Interviewer: The binder covers a patch of the PpiC domain-containing protein from Nitratifractor sp. where strands, loops and a helix present hydrophobic side chains alongside histidine, serine and glutamine.

The target sequence is: MFKAPEQVHARHILVKSEKEAKEIIDALKALKGDKLKAKFVELAKAKSTGPSGPKGGDLGYFGKGQMVKEFQDAAFALKNGELTTAPVKTQFGYHIIFVEDKKPAGVAPFEQVKKSIMAKMRQEQFKKVVDDAINKEKASVKVSNSLESSDSNTTK

The starting minibinder, 67 residues long, is: MSFEEIMEEYRRRMENAESPEEVDRYFDELIRKLEENGYPPIDGLPYAYRAKDAAMERIERERRRRQ

Structure prediction before any mutation:
């Protein structure tokens, strides 16, 4: 029968400073395999400001439509055992993301797939509205948020 | 309240919800509660969506059973 959409198992480290995020990436980028994961977990426990930090940044599995766009796009672009090569900025700070596993998309019951797509579309539209309001308030942004000037965008 | 306590309380509320509208309301309240307590929601979103989906599936099964 049908299977769930693509899932990733990821960890993250959240910090407030882009400089600190870059330092963490530099400390990790030469490592691979079990050494990379172990050091990632150590740094998450030592440095992450997110609630998952004490658990090594572990987020478990998640699918598309279940995270803010910037985080989701970065996580789903990684292969198993990879980390982000640049800090990922969200409204919460700067993230370093490590993917432990990806489960490929399968065939799922139509209604479950429909619900996932609709939830994703609502989350993306809501995020866009908030981001546009923030950008307008700053008044210094020369380029409006062009990612979502059309409500017809169904992917990020 | 701790992050884990907030997550479990709202998982329970969604599990016991009687309508999709209640599930959505509890999901939104969960996100707001995390932010009010200084927790970025990203760490909770995967668990929150699993709880929401499970609650929605249960409600749909119960609705079909009444038909």
């Amino acid at each position: 029968m049908f299977k769930a959409p693509e899932q990733v198992h990821a960890r993250h480290i959240l910090v407030k400073s882009e400089k600190e995020a870059k330092e963490i990436i530099d400390a990790l980028k030469a490592l691979k395999g079990d050494k990379l994961k172990a050091k990632f977990v150590e740094l998450a426990k030592a440095k992450s400001t997110g609630p998952s930090g004490p658990k090594g940044g572990d987020l478990g599995y998640f699918g598309k439509g279940q995270m803010v766009k910037e985080f989701q796009d970065a996580a789903f672009a990684l292969k198993n055992g990879e980390l982000t090569t640049a800090p990922v900025k969200t409204q919460f700070g700067y993230h370093i993301i490590f993917v432990e596993d990806k489960k490929p998309a399968g065939v799922a019951p139509f209604e479950q797939v429909k619900k996932s797509i609709m939830a994703k579309m609502r989350q993306e539209q809501f995020k866009k509205v908030v981001d546009d309001a923030i950008n307008k308030e700053k008044a210094s942004v020369k380029v409006s948020n062009s990612l979502e000037s059309s409500d017809s965008n169904t992917t990020k | 309240m701790s992050f884990e306590e907030i997550m479990e309380e709202y998982r329970r509320r969604m599990e016991n919800a009687e309508s999709p509208e209640e599930v959505d309301r509890y999901f939104d309240e969960l996100i707001r509660k995390l932010e009010e307590n200084g927790y970025p929601p990203i760490d909770g979103l995967p668990y929150a969506y699993r709880a929401k989906d499970a609650a929605m599936e249960r409600i749909e099964r119960e609705r079909r059973r009444r038909q």

How do they meet?

Designer: Mostly through the binder's third helix and the loop before it, with a contribution from the first helix. All structures and outcomes here are computed, and none is confirmed by experiment.

Interviewer: Each step mutates the running best, initially the starting binder. What's the verdict on leucine 45 to glycine with tyrosine 47 to glutamate?

Designer: Unfavourable, with weaker predicted binding. Leu45 rests against the target's Gln66 and Met67, while Tyr47 has no lasting contact. The variant cannot be placed reliably. Glycine removes a side chain and may loosen the helix, but this step cannot separate the mutations.

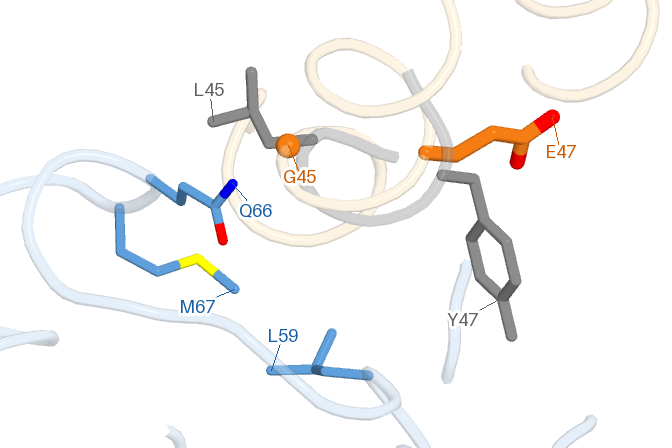
Leucine 45 to glycine and tyrosine 47 to glutamate, with old side chains gray, new ones orange, and target Leu59, Gln66 and Met67 blue. In every panel, a dashed line is a polar contact in that particular model; some don't hold up in repeat predictions, and the text doesn't count them.

Interviewer: If aspartate 43 to threonine were the only difference from the running best, would binding remain the same?

Designer: No, it is predicted to fall sharply. Asp43, in the third helix, hydrogen bonds to the target's His12 and Ser52, including the serine's backbone. Threonine is uncharged and branched, and probably cannot reproduce that network. No dependable complex emerges.

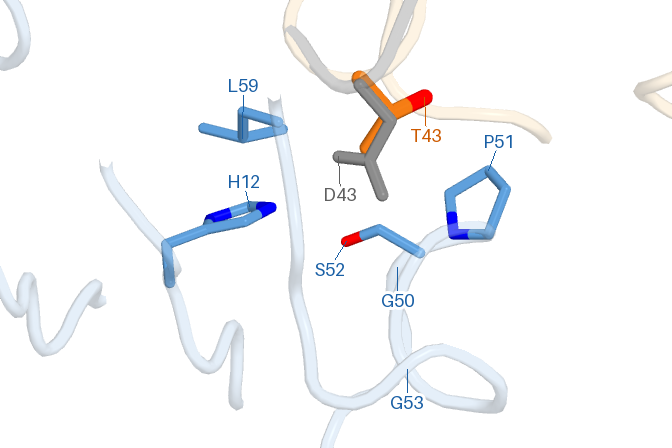
Aspartate 43 to threonine, overlaid on the earlier pose near target His12 and Ser52.

Interviewer: How does proline 46 to tyrosine change affinity for the target?

Designer: It probably lowers it greatly, according to the prediction. Pro46, in the third helix, nestles against the target's Phe62 and Met67. Tyrosine may be too bulky there, though the variant's placement is uncertain.

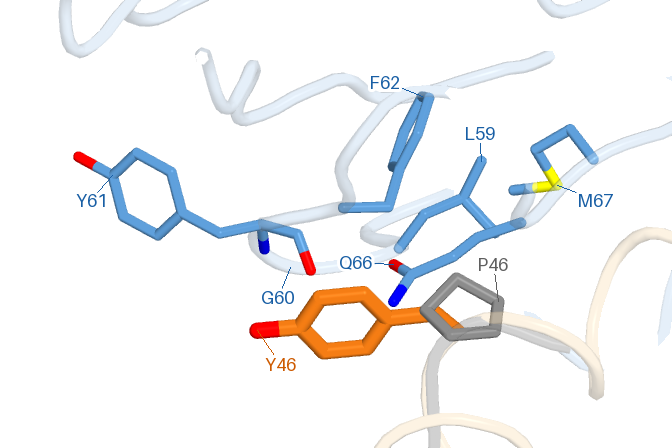
Proline 46 to tyrosine, overlaid on the earlier pose near target Phe62 and Met67.

Interviewer: Does leucine 45 to histidine disrupt the binder's association with the target?

Designer: Yes, modelled association is severely disrupted, leaving no convincing arrangement. A polar ring is plausibly a poor substitute for leucine's hydrophobic contact with the target's Met67.

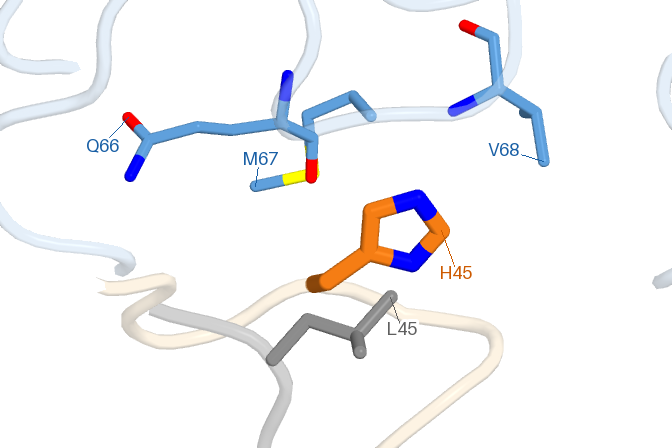
Leucine 45 to histidine, beside target Gln66, Met67 and Val68.

Interviewer: Does aspartate 43 to methionine tend to improve or spoil binding?

Designer: It tends to spoil predicted binding badly, and the binder's position becomes unclear. Aspartate also lies against the target's Pro51 and Leu59, but a greasier side chain apparently cannot make up for its hydrogen bonds.

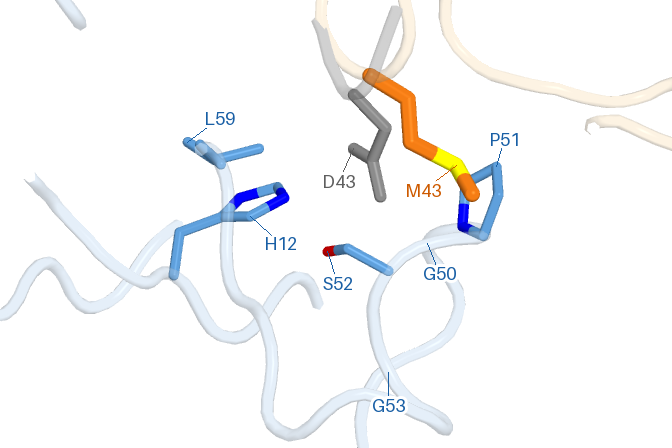
Aspartate 43 to methionine, overlaid on the earlier pose near target His12, Pro51, Ser52 and Leu59.

Interviewer: What's the verdict on glutamate 35 to leucine with tyrosine 49 to phenylalanine?

Designer: Very unfavourable, with much weaker computed binding. Glu35, in the second helix, grazes the target's Phe92, and Tyr49, in the third, leans on its Gln66. A charge and a hydroxyl disappear together, and without a trustworthy structure the cause stays open.

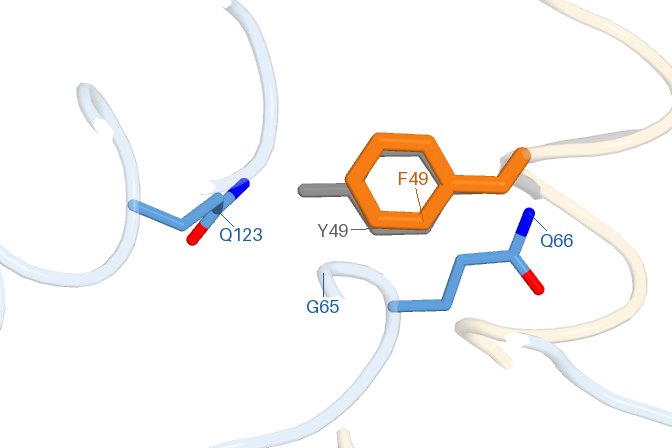
Tyrosine 49 to phenylalanine, overlaid on the earlier pose near target Gly65 and Gln66.

Interviewer: With only phenylalanine 3 to arginine, would binding remain the same?

Designer: No, a steep decrease is expected. Phe3, in the first helix, covers the target's Pro51. Aromatic rings stack well on proline, and flexible, charged arginine may lose that fit. The variant finds no clear placement.

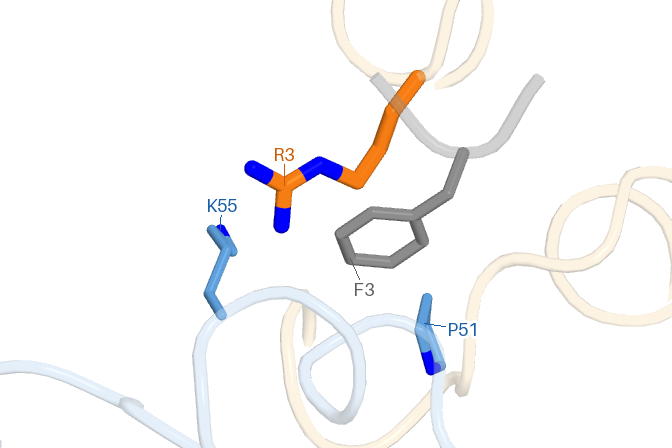
Phenylalanine 3 to arginine, beside target Pro51 and Lys55.

Interviewer: How does aspartate 43 to glutamine change affinity?

Designer: Predicted affinity drops a long way, again without a reliable complex. Glutamine can hydrogen bond but is longer and neutral. Taken with threonine and methionine, it suggests that the target's His12 and Ser52 favor aspartate's particular reach, its charge, or both.

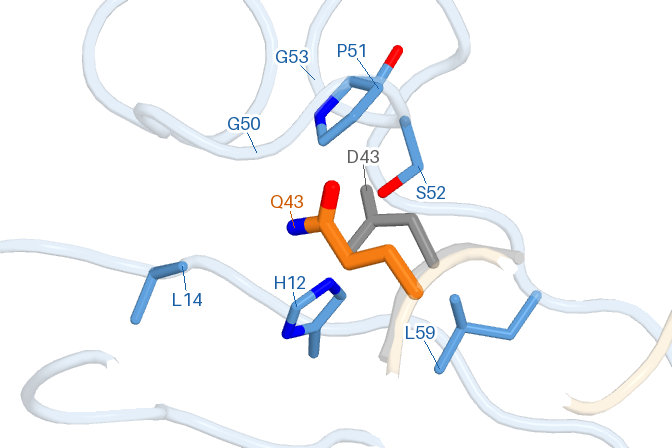
Aspartate 43 to glutamine, overlaid on the earlier pose near target His12 and Ser52.

Interviewer: Does glutamate 35 to aspartate with proline 40 to lysine disrupt association?

Designer: Yes, modelled association weakens, and its geometry is doubtful. Pro40, in the binder's loop, sits against the target's Leu14, Pro51 and Phe92, whereas Glu35 is peripheral. Losing a rigid, nonpolar ring could explain it, but neither mutation is tested alone.

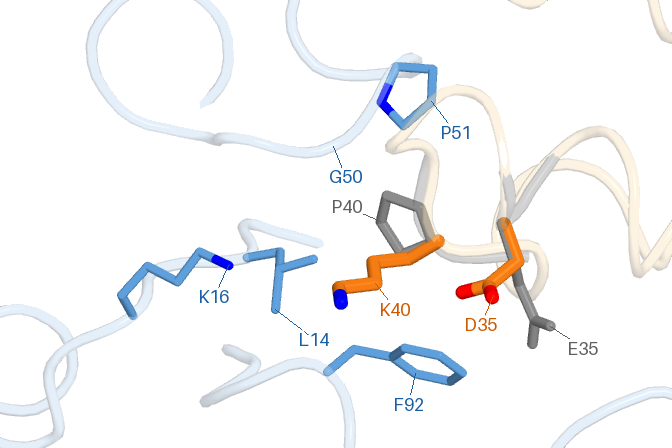
Proline 40 to lysine and glutamate 35 to aspartate, overlaid on the earlier pose near target Leu14, Pro51 and Phe92.

Interviewer: Does tyrosine 47 to glutamate, by itself, tend to improve or spoil binding?

Designer: It improves predicted binding greatly and becomes the running best. The binder shifts, yet neither residue holds a steady target contact, so contacts don't explain the gain. This does point to glycine 45 as the liability in the first step.

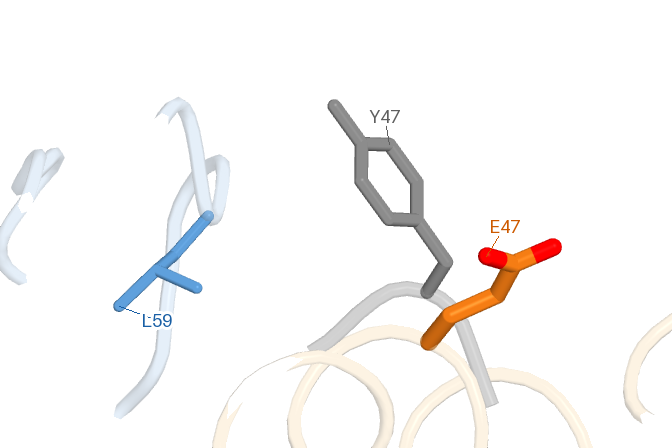
Tyrosine 47 to glutamate, with target Leu59.

Interviewer: With Glu47 carried forward, what's the verdict on leucine 34 to isoleucine plus aspartate 53 to asparagine?

Designer: Favourable: computed binding improves, and both are kept. Position 34, in the second helix, has no persistent target contact before or after. In the third helix, Asp53 hydrogen bonds to the target's Gln66, which Asn53 merely brushes. The binder moves, but the contacts offer no clear reason for the gain, and neither mutation can claim it alone.

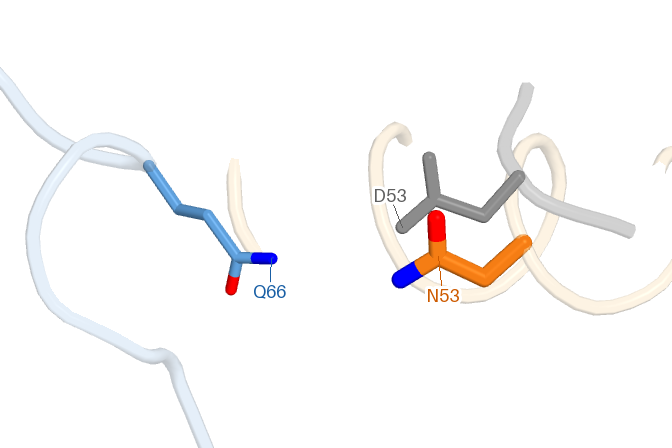
Aspartate 53 to asparagine, beside target Gln66.

Interviewer: If aspartate 24 to glutamate were the only difference from the running best, would binding remain the same?

Designer: Yes, about the same in the prediction, so Asp24 stays. This second-helix mutation preserves the charge, and neither side chain engages the target.

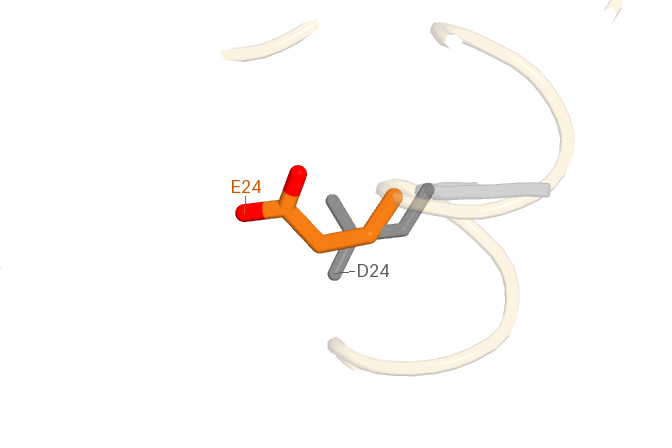
Aspartate 24 to glutamate, with no target residue close enough to draw.

Interviewer: How does proline 41 to valine change affinity?

Designer: It raises predicted affinity, and Val41 joins the running best. Both residues meet the target's Phe92 from the start of the third helix. As the binder shifts, its Ile42 reaches target Thr90 and its Arg50 gains a hydrogen bond to the backbone of target Leu59. Its Asp43 loses packing against target Ser52 but keeps the hydrogen bonds. Removing proline's constraint may let the helix settle better.

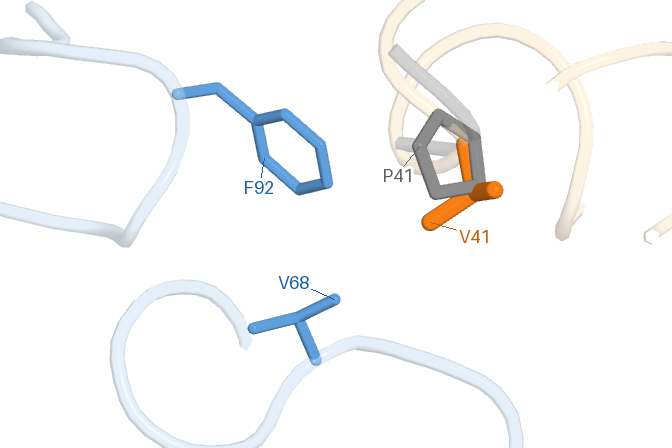
Proline 41 to valine near target Val68 and Phe92, with the old binder overlaid on the new pose.

Interviewer: Does phenylalanine 3 to leucine do anything to binding at all?

Designer: Yes, it weakens modelled binding, so Phe3 stays. Leucine still touches the target's Pro51, in a shifted arrangement. Together with the arginine result, this suggests that the flat aromatic face matters beyond simple hydrophobicity.

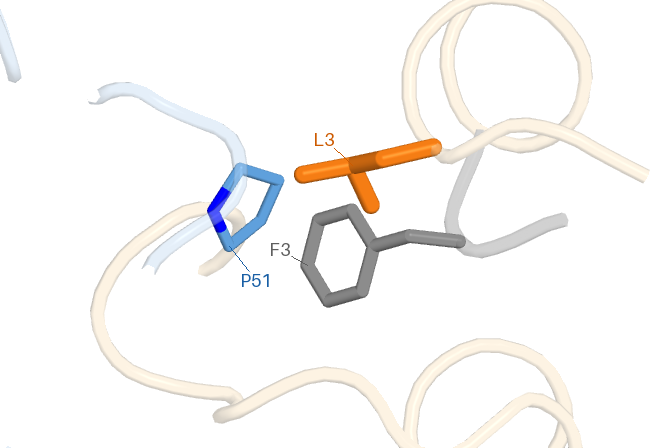
Phenylalanine 3 to leucine, beside target Pro51.

Interviewer: Does asparagine 53 to isoleucine disrupt association?

Designer: No, computed association is essentially unaffected, and Asn53 remains. The binder moves, but either side chain only skims the target's Gln66, which may be why polarity matters little here.

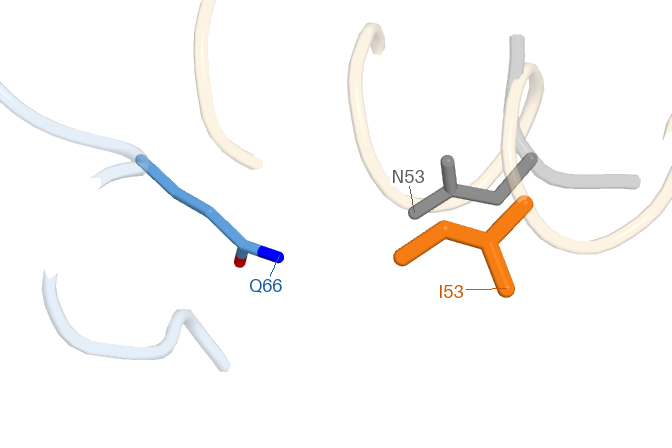
Asparagine 53 to isoleucine, beside target Gln66.

Interviewer: Does tyrosine 49 to phenylalanine with asparagine 53 to aspartate tend to improve or spoil binding?

Designer: It seems to do neither in the prediction, so the pair is not kept. The binder shifts, Phe49 maintains contact with the target's Gln66, and Asp53 regains its hydrogen bond there. The tyrosine hydroxyl looks dispensable, casting suspicion on leucine 35 in the earlier pairing, though the background differs and these two mutations could offset each other.

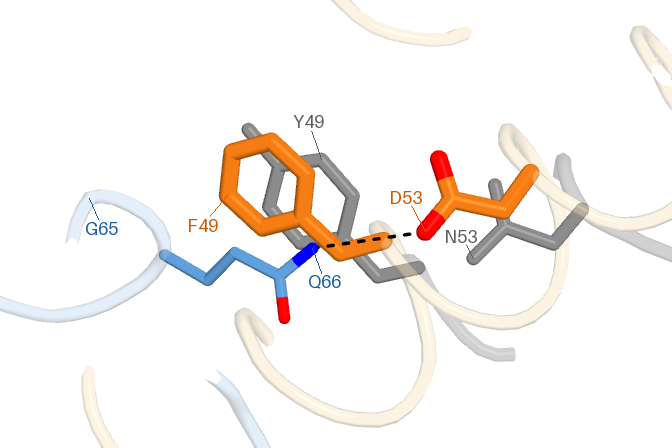
Tyrosine 49 to phenylalanine and asparagine 53 to aspartate, beside target Gly65 and Gln66.

Interviewer: What's the verdict on valine 41 to leucine?

Designer: Neutral. Expected binding is about unchanged, and Val41 stays. Leucine also lies against the target's Phe92, while a shift makes the binder's Ile42 trade target Thr90 for His12. Either aliphatic side chain appears to serve.

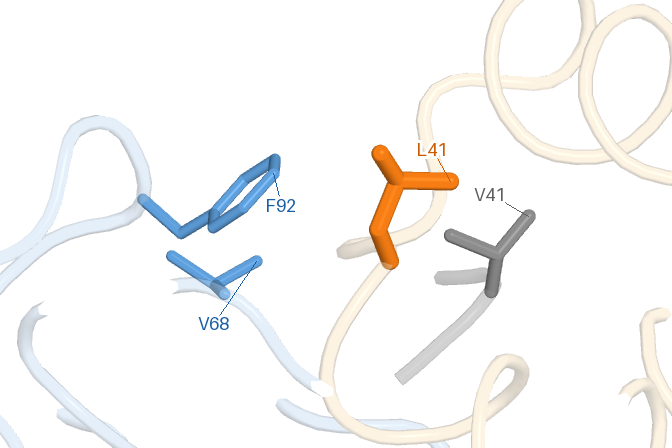
Valine 41 to leucine, beside target Val68 and Phe92.

Interviewer: Which design is best overall?

Designer: The one carrying leucine 34 to isoleucine, proline 41 to valine, tyrosine 47 to glutamate and aspartate 53 to asparagine. It is predicted to bind far better than the start, with a confidently modelled interface.

Its sequence is: MSFEEIMEEYRRRMENAESPEEVDRYFDELIRKIEENGYPVIDGLPEAYRAKNAAMERIERERRRRQ

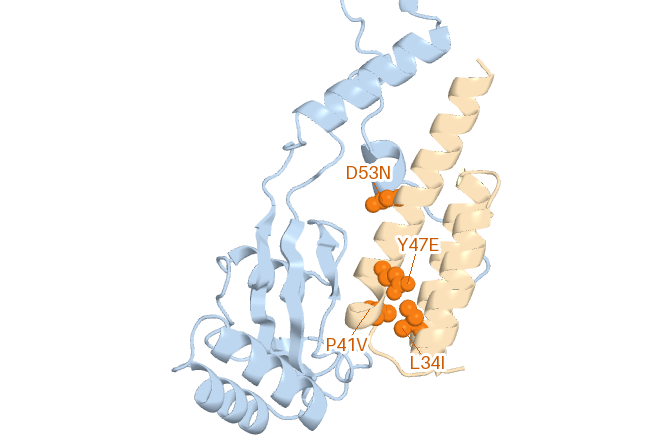
The whole final complex, with the target pale blue, the binder pale orange and side chains that differ from the start as orange spheres.

Interviewer: What does this target want from a binder?

Designer: The predictions favor a polar anchor surrounded by well-fitted hydrophobic groups. The anchor is the binder's Asp43, hydrogen bonded to target His12 and Ser52. Around it, they favor aromatic Phe3 on target Pro51, compact Pro46 against target Leu59, Phe62 and Met67, Leu45 on target Met67, and valine or leucine at 41 against target Phe92. Pro40 seems worth keeping, though the evidence comes from paired mutations.

The binder's Ile42 lies among the target's Met67, Val68, Phe71, Thr90 and Phe92, its Tyr39 meets target Pro51, and its Arg50 bonds to the target backbone at Leu59 and Tyr61, but no step tests alternatives to them. Glutamate is strongly favored over tyrosine at binder position 47 despite lacking a steady contact, while 24 and 53 appear tolerant of the changes tried.

The predictions argue against replacing the binder's Asp43, giving up the aromatic ring at 3, putting glycine or histidine at 45, or crowding 46 with something as large as tyrosine.